The target was the lytic murein transglycosylase from Kineosporia: MSELQAQAGKAETALEEARRTLRRLDRKAQQAKAADEARRELARVQRVADAKRRNATSKVVTALGIPADFEKAYRAAGSRCVGLRWTLLAAVGQVESGHGRNVGPSSAGAKGPMQFMAPTFAAYGVDGDGDGVIDVWDPEDAIFSAARYLCASGLDDAKQDSAARDRDALFAYNRADWYVDLVLSAEQAILSKMG

The starting binder was a nanobody, numbered sequentially along its chain: DVQLVESGGGLVQAGGSLRLSCAASGFTISDGIMYWGRQAPGKGREWVSGILVPSNIIAYASSVKGRFTISRDNAKNTLYLQMNNLKPEDTALYYCARALVSLKGFDYWGQGTQVTVSS

In silico complex, binder last:
């Protein structure tokens, strides 16, 4: 009598533990399914964004040889601080990606049309097109974020010599004299076409 | 399989000229950044001149501006450096390089061609 009651209690405890285990496994399976669906949706969203970037890059080129959407973004972002101008942003975009033709990632992990490293973009990212998403691959977001970074890197110093501001900010972007010289040469090429 | 092979180096008297060539294979010099660098004995590598393709935006180090000219020939997939009015301080191993998609990454370099300028 009492031995059968003890065995029944152990069986009920074992059943309850098994039910808890099944509920836990079911929740893990539901979470894995949701995670897989989220990964598929992210991939789909990225493919759509990539198609939009390729389409925008190939649609229209301005008289300056710059894709129209890129030039619009450079001009919109180019007044952020006293030392910045849209032609400098355009020169950086030319050198970093050819205005979105070669967006990476680099071997060092730089990404998008303005070639941001992830920690830098996390610190300086800007929603440039107002769509509520800050995306390193989006030309508008990348260009406005580059404007913010260059201004914070010395271009906003009204008292500094303008040539020194340019070199300091560009060197912060990529620590190489050849990079600084190449970007400044690219800007001069743009300015000369504007006549 | 990217390969860059430099040629055209040699011994030349000060004031003389040389034309360096860099033959590229494994990629096309049609989009991106190509440059010439040099390394003198006992010194670090020095950037000399670069060209952004296809726009042909060019920059020179101040030490060579006005004396050196970078150019390319798309049909031959070749980068050139015309060096005029050579000076003893131009003596170095000259190499061409390709920057990858991003300038913040790894560059490919050739083995180099020796230029020796005697006084």
């Amino acid at each position: 009598m009492s031995e059968l009651q003890a065995q029944a209690g152990k069986a009920e405890t074992a059943l309850e533990e098994a039910r808890r285990t099944l509920r836990r496994l079911d929740r893990k399976a539901q979470q894995a399914k949701a995670a897989d669906e989220a990964r598929r949706e992210l991939a789909r969203v990225q493919r759509v964004a990539d198609a939009k970037r390729r389409n925008a890059t190939s649609k229209v080129v301005t008289a300056l040889g710059i894709p129209a959407d890129f030039e619009k973004a450079y001009r919109a972002a180019g007044s952020r601080c006293v030392g910045l101008r849209w032609t400098l942003l355009a020169a950086v975009g030319q050198v970093e990606s050819g205005h979105g033709r070669n967006v990476g990632p680099s071997s060092a992990g730089a990404k998008g049309p303005m070639q941001f490293m992830a920690p830098t973009f996390a610190a300086y990212g800007v929603d440039g097109d107002g769509d509520g998403v800050i995306d390193v691959w989006d030309p508008e977001d990348a260009i406005f974020s580059a404007a913010r970074y260059l201004c914070a890197s010395g271009l906003d110093d009204a008292k500094q010599d303008s040539a020194a501001r340019d070199r300091d900010a560009l060197f912060a972007y990529n620590r190489a004299d050849w990079y600084v010289d190449l970007v400044l040469s690219a800007e001069q090429a743009i300015l000369s076409k504007m006549g | 399989d990217v390969q860059l092979v430099e040629s055209g180096g040699g011994l030349v008297q000060a004031g003389g000229s040389l034309r360096l060539s860099c033959a590229a294979s494994g990629f096309t010099i049609s989009d991106g950044i190509m440059y010439w660098g040099r390394q003198a004995p006992g010194k670090g590598r020095e950037w000399v001149s670069g060209i952004l393709v296809p726009s042909n935006i060019i920059a020179y180090a101040s030490s060579v501006k006005g004396r050196f000219t970078i150019s390319r020939d798309n049909a031959k997939n070749t980068l050139y450096l015309q060096m005029n009015n050579l000076k003893p301080e131009d003596t170095a191993l000259y190499y061409c390089a390709r920057a990858l998609v991003s300038l913040k990454g790894f560059d490919y370099w050739g083995q180099g061609t020796q230029v020796t300028v005697s006084s």

Every structure and binding outcome described here was computed, not measured.

The first variant was p.Val101Pro + p.Leu103Glu, both in the binder's CDR3 loop. Val101 had rested against target Asn102, while Leu103 lay among target Val95, Trp178 and Tyr179, its backbone hydrogen-bonded to target Asn174. In the presence of these changes, predicted binding appeared essentially unaffected, so the starting design was kept. The proline only grazed target Val95 and Glu96, and the glutamate hydrogen-bonded to the side chain and backbone of target Ser107. Those polar bonds may have offset the lost hydrophobic packing.

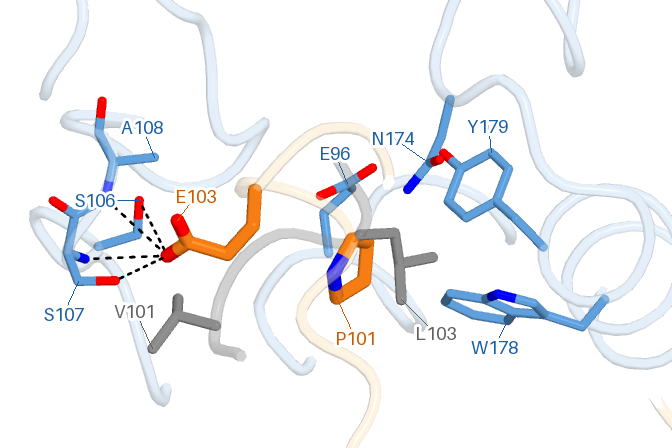
Changes p.Val101Pro + p.Leu103Glu near target Glu96, Ser107 and Trp178, with the old binder laid onto the new pose; old side chains are gray, new ones orange and target residues blue. The close-ups each come from a single predicted structure, whose polar contacts are dashed; the text goes by what most predictions agree on, which may be fewer bonds.

Next came p.Asp31Asn + p.Leu103Glu, replacing the same leucine along with a CDR1 aspartate that had formed a salt bridge with target Arg101 and a hydrogen bond with target Asn102. For this variant, the predicted strength of binding shrank. No reliable pose emerged, but neutral asparagine cannot form a salt bridge, which may explain the loss.

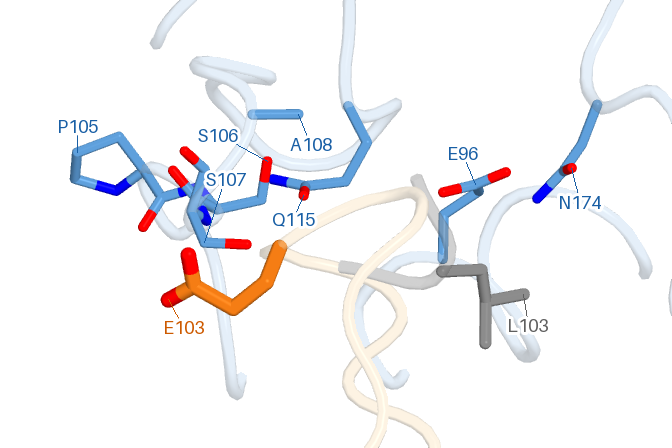
Change p.Leu103Glu near target Ser106, Ser107 and Asn174, with the variant laid onto the earlier pose.

In p.Asp31Asn + p.Leu103Ser, the aspartate facing target Arg101 was again replaced, and the leucine beside target Trp178 became small and polar. This variant showed reduced binding in the prediction, and its placement was uncertain. The shared asparagine was a reasonable suspect, although it was never tested alone.

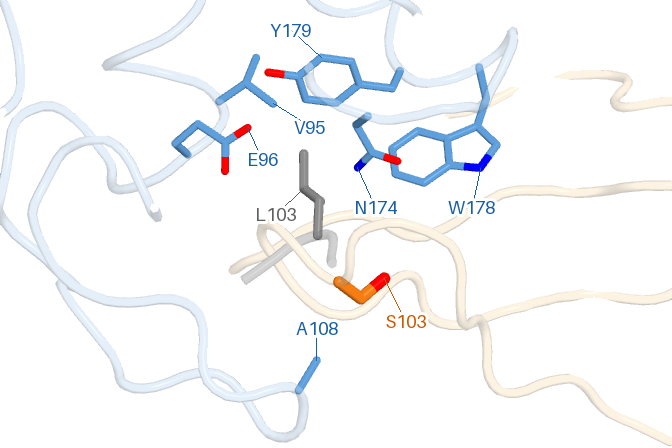
Change p.Leu103Ser among target Val95, Asn174, Trp178 and Tyr179.

The pair p.Ser102Leu + p.Lys104Val flanked that leucine. Binder Ser102 had touched target Ser106 and hydrogen-bonded to target Gln115. Binder Lys104 had lain against target Ala110 and Met117, bonding to the backbones of target Gln115 and Tyr173. Modelled binding under these changes was impaired, and the complex was poorly defined. Neither new side chain can form hydrogen bonds, a likely handicap among these polar groups.

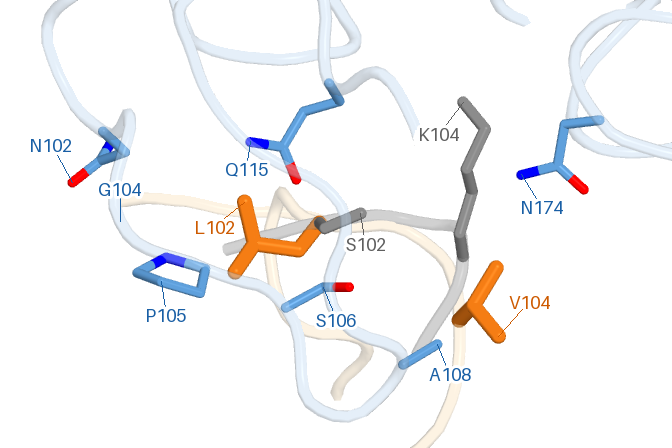
Changes p.Ser102Leu + p.Lys104Val near target Ser106, Ala108 and Gln115.

In CDR2, p.Leu52Asn + p.Ile57Tyr replaced a leucine touching target Gln94 and Val95 and an isoleucine touching target Gln94, Ser185, Ala186 and Ala189. In their presence, computed binding appeared diminished. The new contacts could not be established, but a polar amide and a bulky ring may have fitted this helical surface less well than the aliphatic originals.

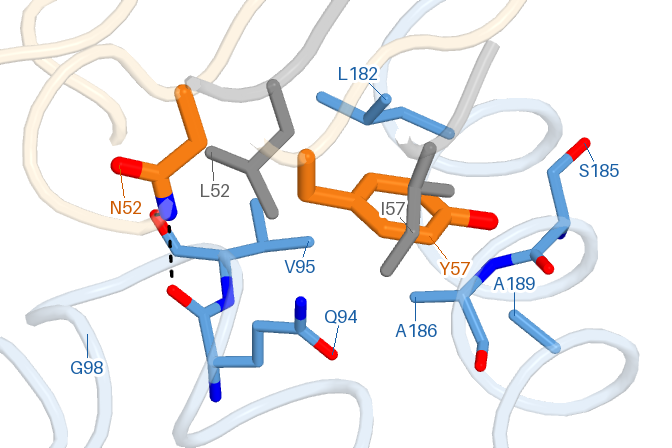
Changes p.Leu52Asn + p.Ile57Tyr beside target Gln94, Val95, Ser185 and Ala189.

The single change p.Tyr35Arg replaced a CDR1 tyrosine that had made no consistent contact with the target. For this variant, the predicted strength of binding grew, and it became the best design so far. The arginine lay against target Trp178. Its long, positively charged side chain plausibly reached the electron-rich indole ring to make a cation–π interaction.

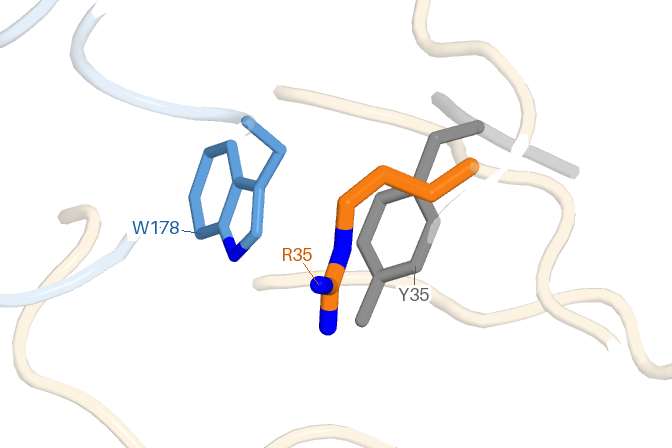
Change p.Tyr35Arg beside target Trp178.

On that background came p.Val101Arg + p.Gly105Leu. In CDR3, the valine had touched target Asn102, and the glycine had skimmed target Ser106, Ser107 and Ala108. The variant showed roughly unchanged binding in the model and was not kept. The new arginine met target Glu96 and Ser97 but sat close to the target's own Arg101. The leucine touched target Ala108, while binder Lys104 left target Ala110. Charge repulsion may have cancelled the benefit of added packing.

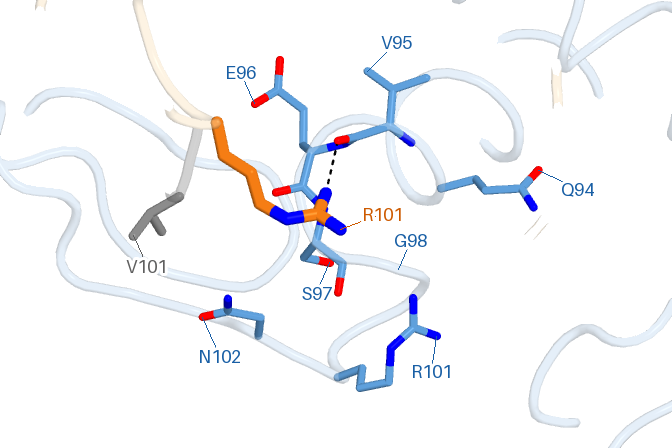
Change p.Val101Arg near target Glu96, Ser97 and Arg101, with the old binder laid onto the new pose.

Then came p.Pro54Glu + p.Leu103Asp. The CDR2 proline had only brushed target Arg101, and the CDR3 leucine still contacted target Val95, Asn174, Trp178 and Tyr179. Predicted binding under these changes was improved, and both were carried forward. Binder Glu54 took over the salt bridge to target Arg101 from binder Asp31, and the new aspartate hydrogen-bonded to target Ser107. Elsewhere in the binder, Ala99 reached target Trp178, Val101 moved from target Asn102 to Glu96, and Lys104 left target Met117. Both carboxylates seemed to have found suitable partners, though their contributions could not be separated.

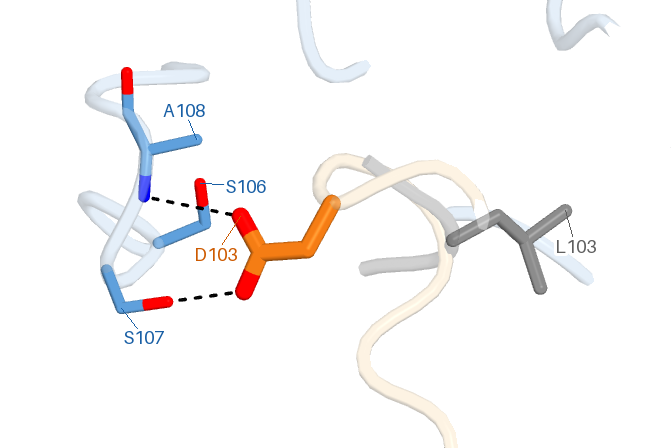
Change p.Leu103Asp near target Ser106, Ser107 and Ala108, with the old binder laid onto the new pose.

The variant p.Arg35Ile + p.Ala59Thr replaced the arginine on target Trp178 and a CDR2 alanine lying against target Asp181 and Leu182. In the presence of this pair, predicted binding appeared greatly diminished. Both positions kept their partners, and binder Leu52 gained target Leu182, but the backbone of binder Ile58 lost its hydrogen bond to target Ser185. The branched threonine may have displaced the neighboring backbone, and isoleucine offered the tryptophan no positive charge.

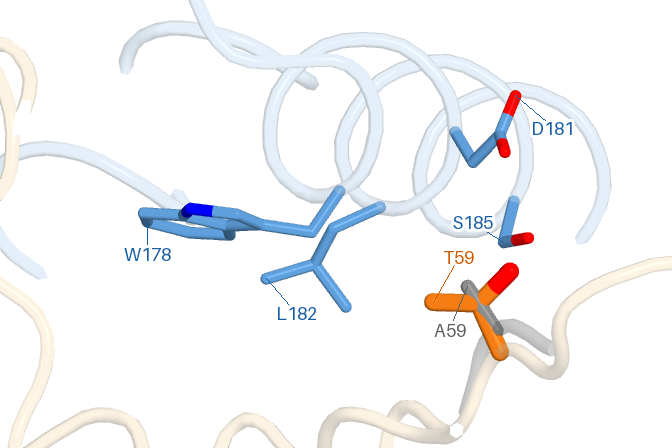
Change p.Ala59Thr among target Trp178, Asp181, Leu182 and Ser185.

With p.Leu52Met + p.Ala59His, that alanine changed again, together with the leucine beside target Gln94 and Val95. For this variant, the computed strength of binding shrank sharply, and no dependable pose was found. Like threonine, histidine may have been too large for the space against the helix, although the methionine could also have contributed.

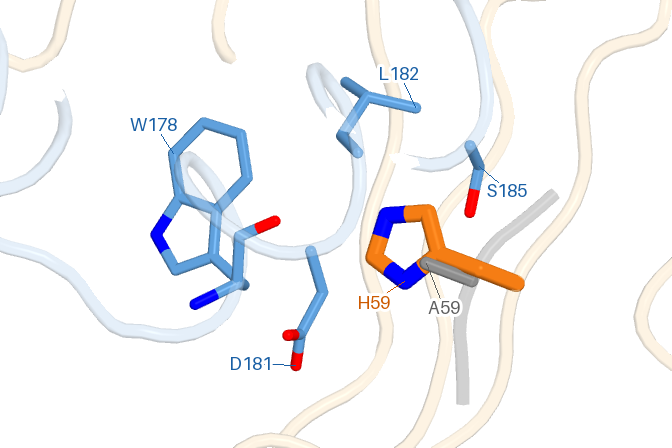
Change p.Ala59His near target Asp181, Leu182 and Ser185.

Also in CDR2, p.Ser55Met replaced a serine that had hydrogen-bonded to target Gln94. This variant showed greatly reduced binding in the prediction. The methionine made only glancing contact with that glutamine. Because the change stood alone, the loss belonged to this position, probably because a long thioether could not stand in for a short hydroxyl.

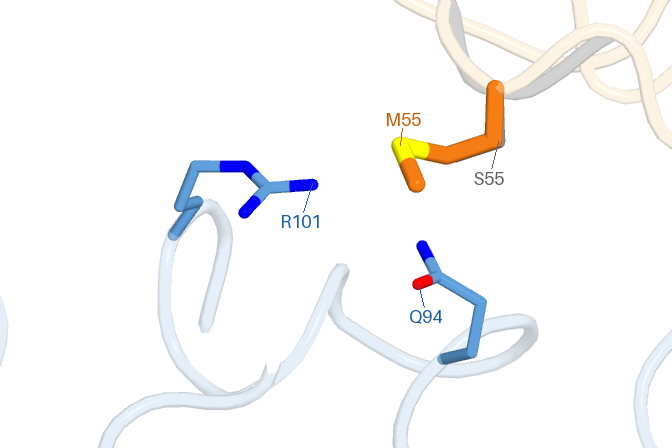
Change p.Ser55Met beside target Gln94 and Arg101.

The pair p.Leu52Glu + p.Asp107Gln replaced the leucine next to target Gln94 and Val95 and a CDR3 aspartate with no regular target partner. Modelled binding under these changes was severely impaired. Without a trustworthy pose the cause stayed open, but burying a charge where leucine had packed would probably be costly.

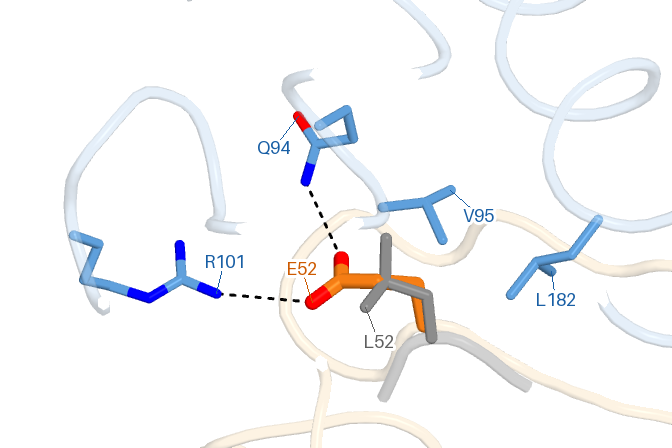
Change p.Leu52Glu near target Gln94, Val95 and Leu182.

Two aromatic rings arrived with p.Asp31Tyr + p.Ser102Phe. By then, binder Asp31 only brushed target Asn102, and binder Ser102 hydrogen-bonded to target Ser106. In the presence of these changes, predicted binding appeared diminished. The tyrosine still scarcely reached target Asn102, while the phenylalanine traded the hydrogen bond for contact with target Glu96 and Gln115. Binder Leu52 gained target Leu182, but binder Glu54 lost its salt bridge. The extra packing apparently did not repay the polar losses.

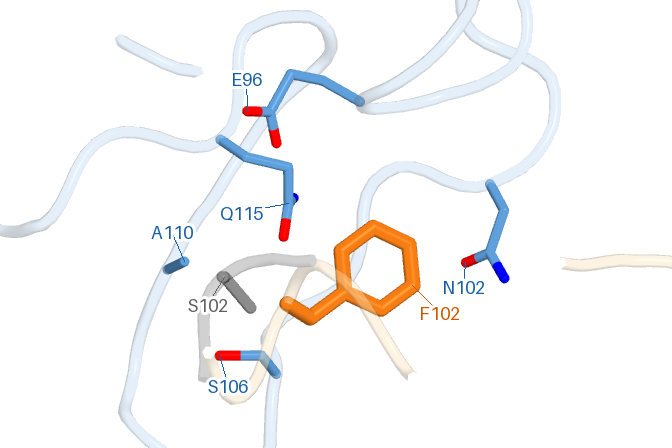
Change p.Ser102Phe among target Glu96, Ser106 and Gln115.

The variant p.Val101Pro + p.Ser102Gly altered the CDR3 valine resting on target Glu96 and the serine bonded to target Ser106. For this variant, the predicted strength of binding grew, making it the best design so far. The proline kept the valine's contact, and the glycine backbone hydrogen-bonded to both target Glu96 and Ser106. A rigid proline followed by a flexible glycine may have let the loop turn closer to the target.

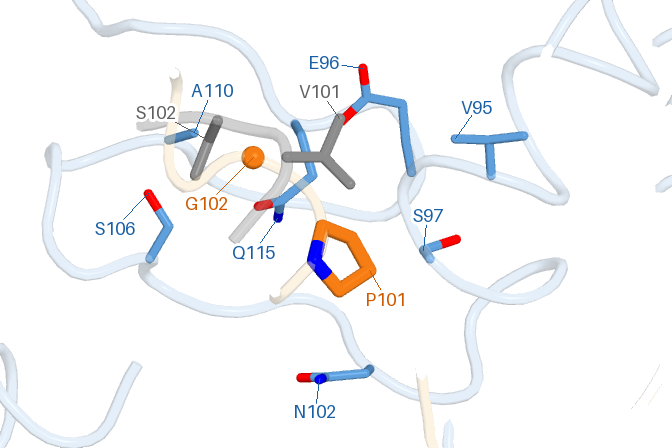
Changes p.Val101Pro + p.Ser102Gly near target Glu96, Ser106 and Gln115.

From there, p.Asp103Leu + p.Tyr108Asn replaced the aspartate bonded to the side chain and backbone of target Ser107, plus a CDR3 tyrosine with no stable contact. This variant showed reduced binding in the model. The restored leucine bonded through its backbone to target Asn174, and the asparagine found no steady partner. Binder Phe106 gained target Trp178, but binder Gly102 lost its bond to target Ser106. A looser hold on that target loop was the likely cost.

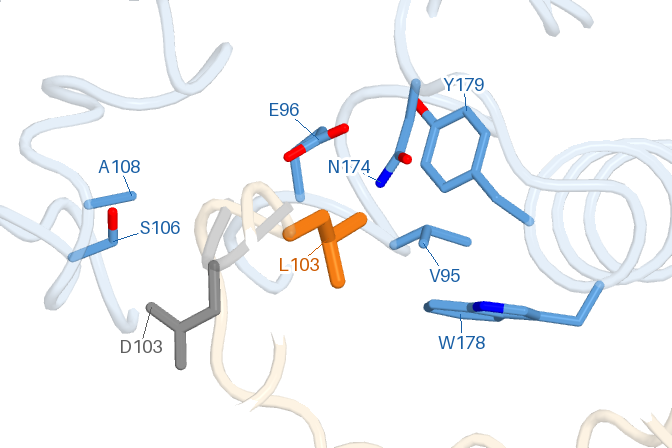
Change p.Asp103Leu near target Ser106, Asn174 and Trp178.

In p.Arg35Ile + p.Gly50Arg, the arginine on target Trp178 was removed, and another replaced a CDR2 glycine that had grazed target Leu182. Computed binding under these changes was severely impaired, and the binder could not be placed reliably. Both variants with isoleucine at position 35 had now fared badly, suggesting that the arginine mattered there, though crowding at position 50 was also plausible.

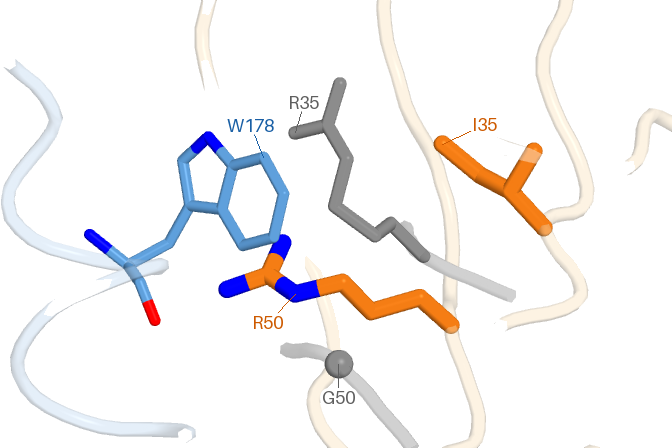
Changes p.Arg35Ile + p.Gly50Arg beside target Trp178.

The CDR3 pair p.Gly102Ser + p.Phe106Tyr replaced the glycine bonded to target Glu96 and Ser106 and a phenylalanine lightly touching target Ser107. In their presence, predicted binding appeared diminished. The serine touched target Gln115 without the glycine's backbone bonds, the tyrosine made no lasting contact, and binder Lys104 lost its bond to the backbone of target Tyr173. Even a small side chain at position 102 may have disturbed the turn, although the tyrosine could have shared the blame.

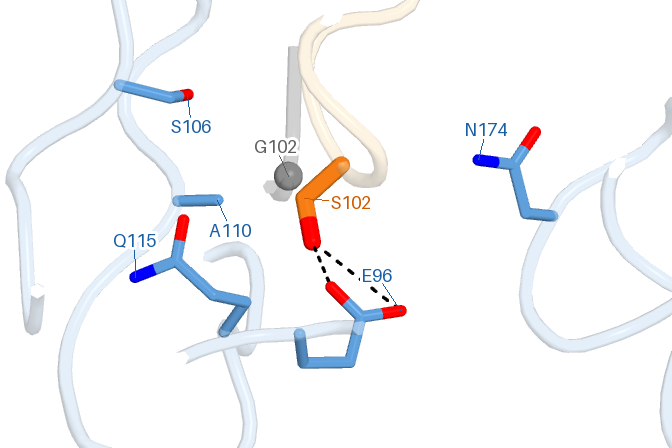
Change p.Gly102Ser among target Glu96, Ser106 and Gln115.

The best design overall therefore carried p.Tyr35Arg + p.Pro54Glu + p.Val101Pro + p.Ser102Gly + p.Leu103Asp. It was predicted to bind far better than the starting nanobody, with a confidently modelled interface. Its sequence was: DVQLVESGGGLVQAGGSLRLSCAASGFTISDGIMRWGRQAPGKGREWVSGILVESNIIAYASSVKGRFTISRDNAKNTLYLQMNNLKPEDTALYYCARALPGDKGFDYWGQGTQVTVSS

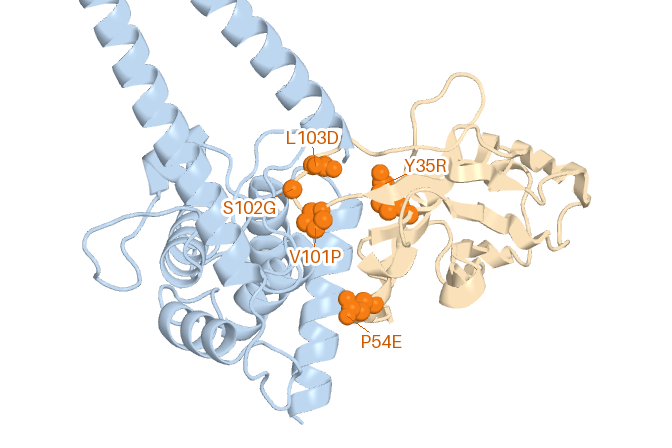
The whole final complex, with the target pale blue, the binder pale orange and the changed side chains as orange spheres.

So what did this target want from a binder? On its helices, the predictions favored surrounding target Trp178 with binder Ile33, Trp47, Ala99 and Arg35, the last being the only gain traced to a single change. They favored aliphatic binder Leu52 and Ile57 against target Gln94, Ser185 and Ala186, and a small binder Ala59 beside the backbone bond from binder Ile58 to target Ser185. They also favored a short hydrogen-bonding side chain at binder position 55 for target Gln94, and an acid at position 54 for target Arg101.

Along the target's loops, the predictions favored a close, polar CDR3: Pro101 and Gly102 bringing the binder's backbone to target Ser106 and nearby Glu96, Asp103 holding target Ser107, and Lys104 reaching the backbone of target Tyr173. They disfavored methionine at binder position 55 and, on the weaker evidence of paired changes, added bulk at 50, 57, 59 or 102, replacement of binder Arg35, Leu52 or Lys104, and leaving target Arg101 without an acidic partner.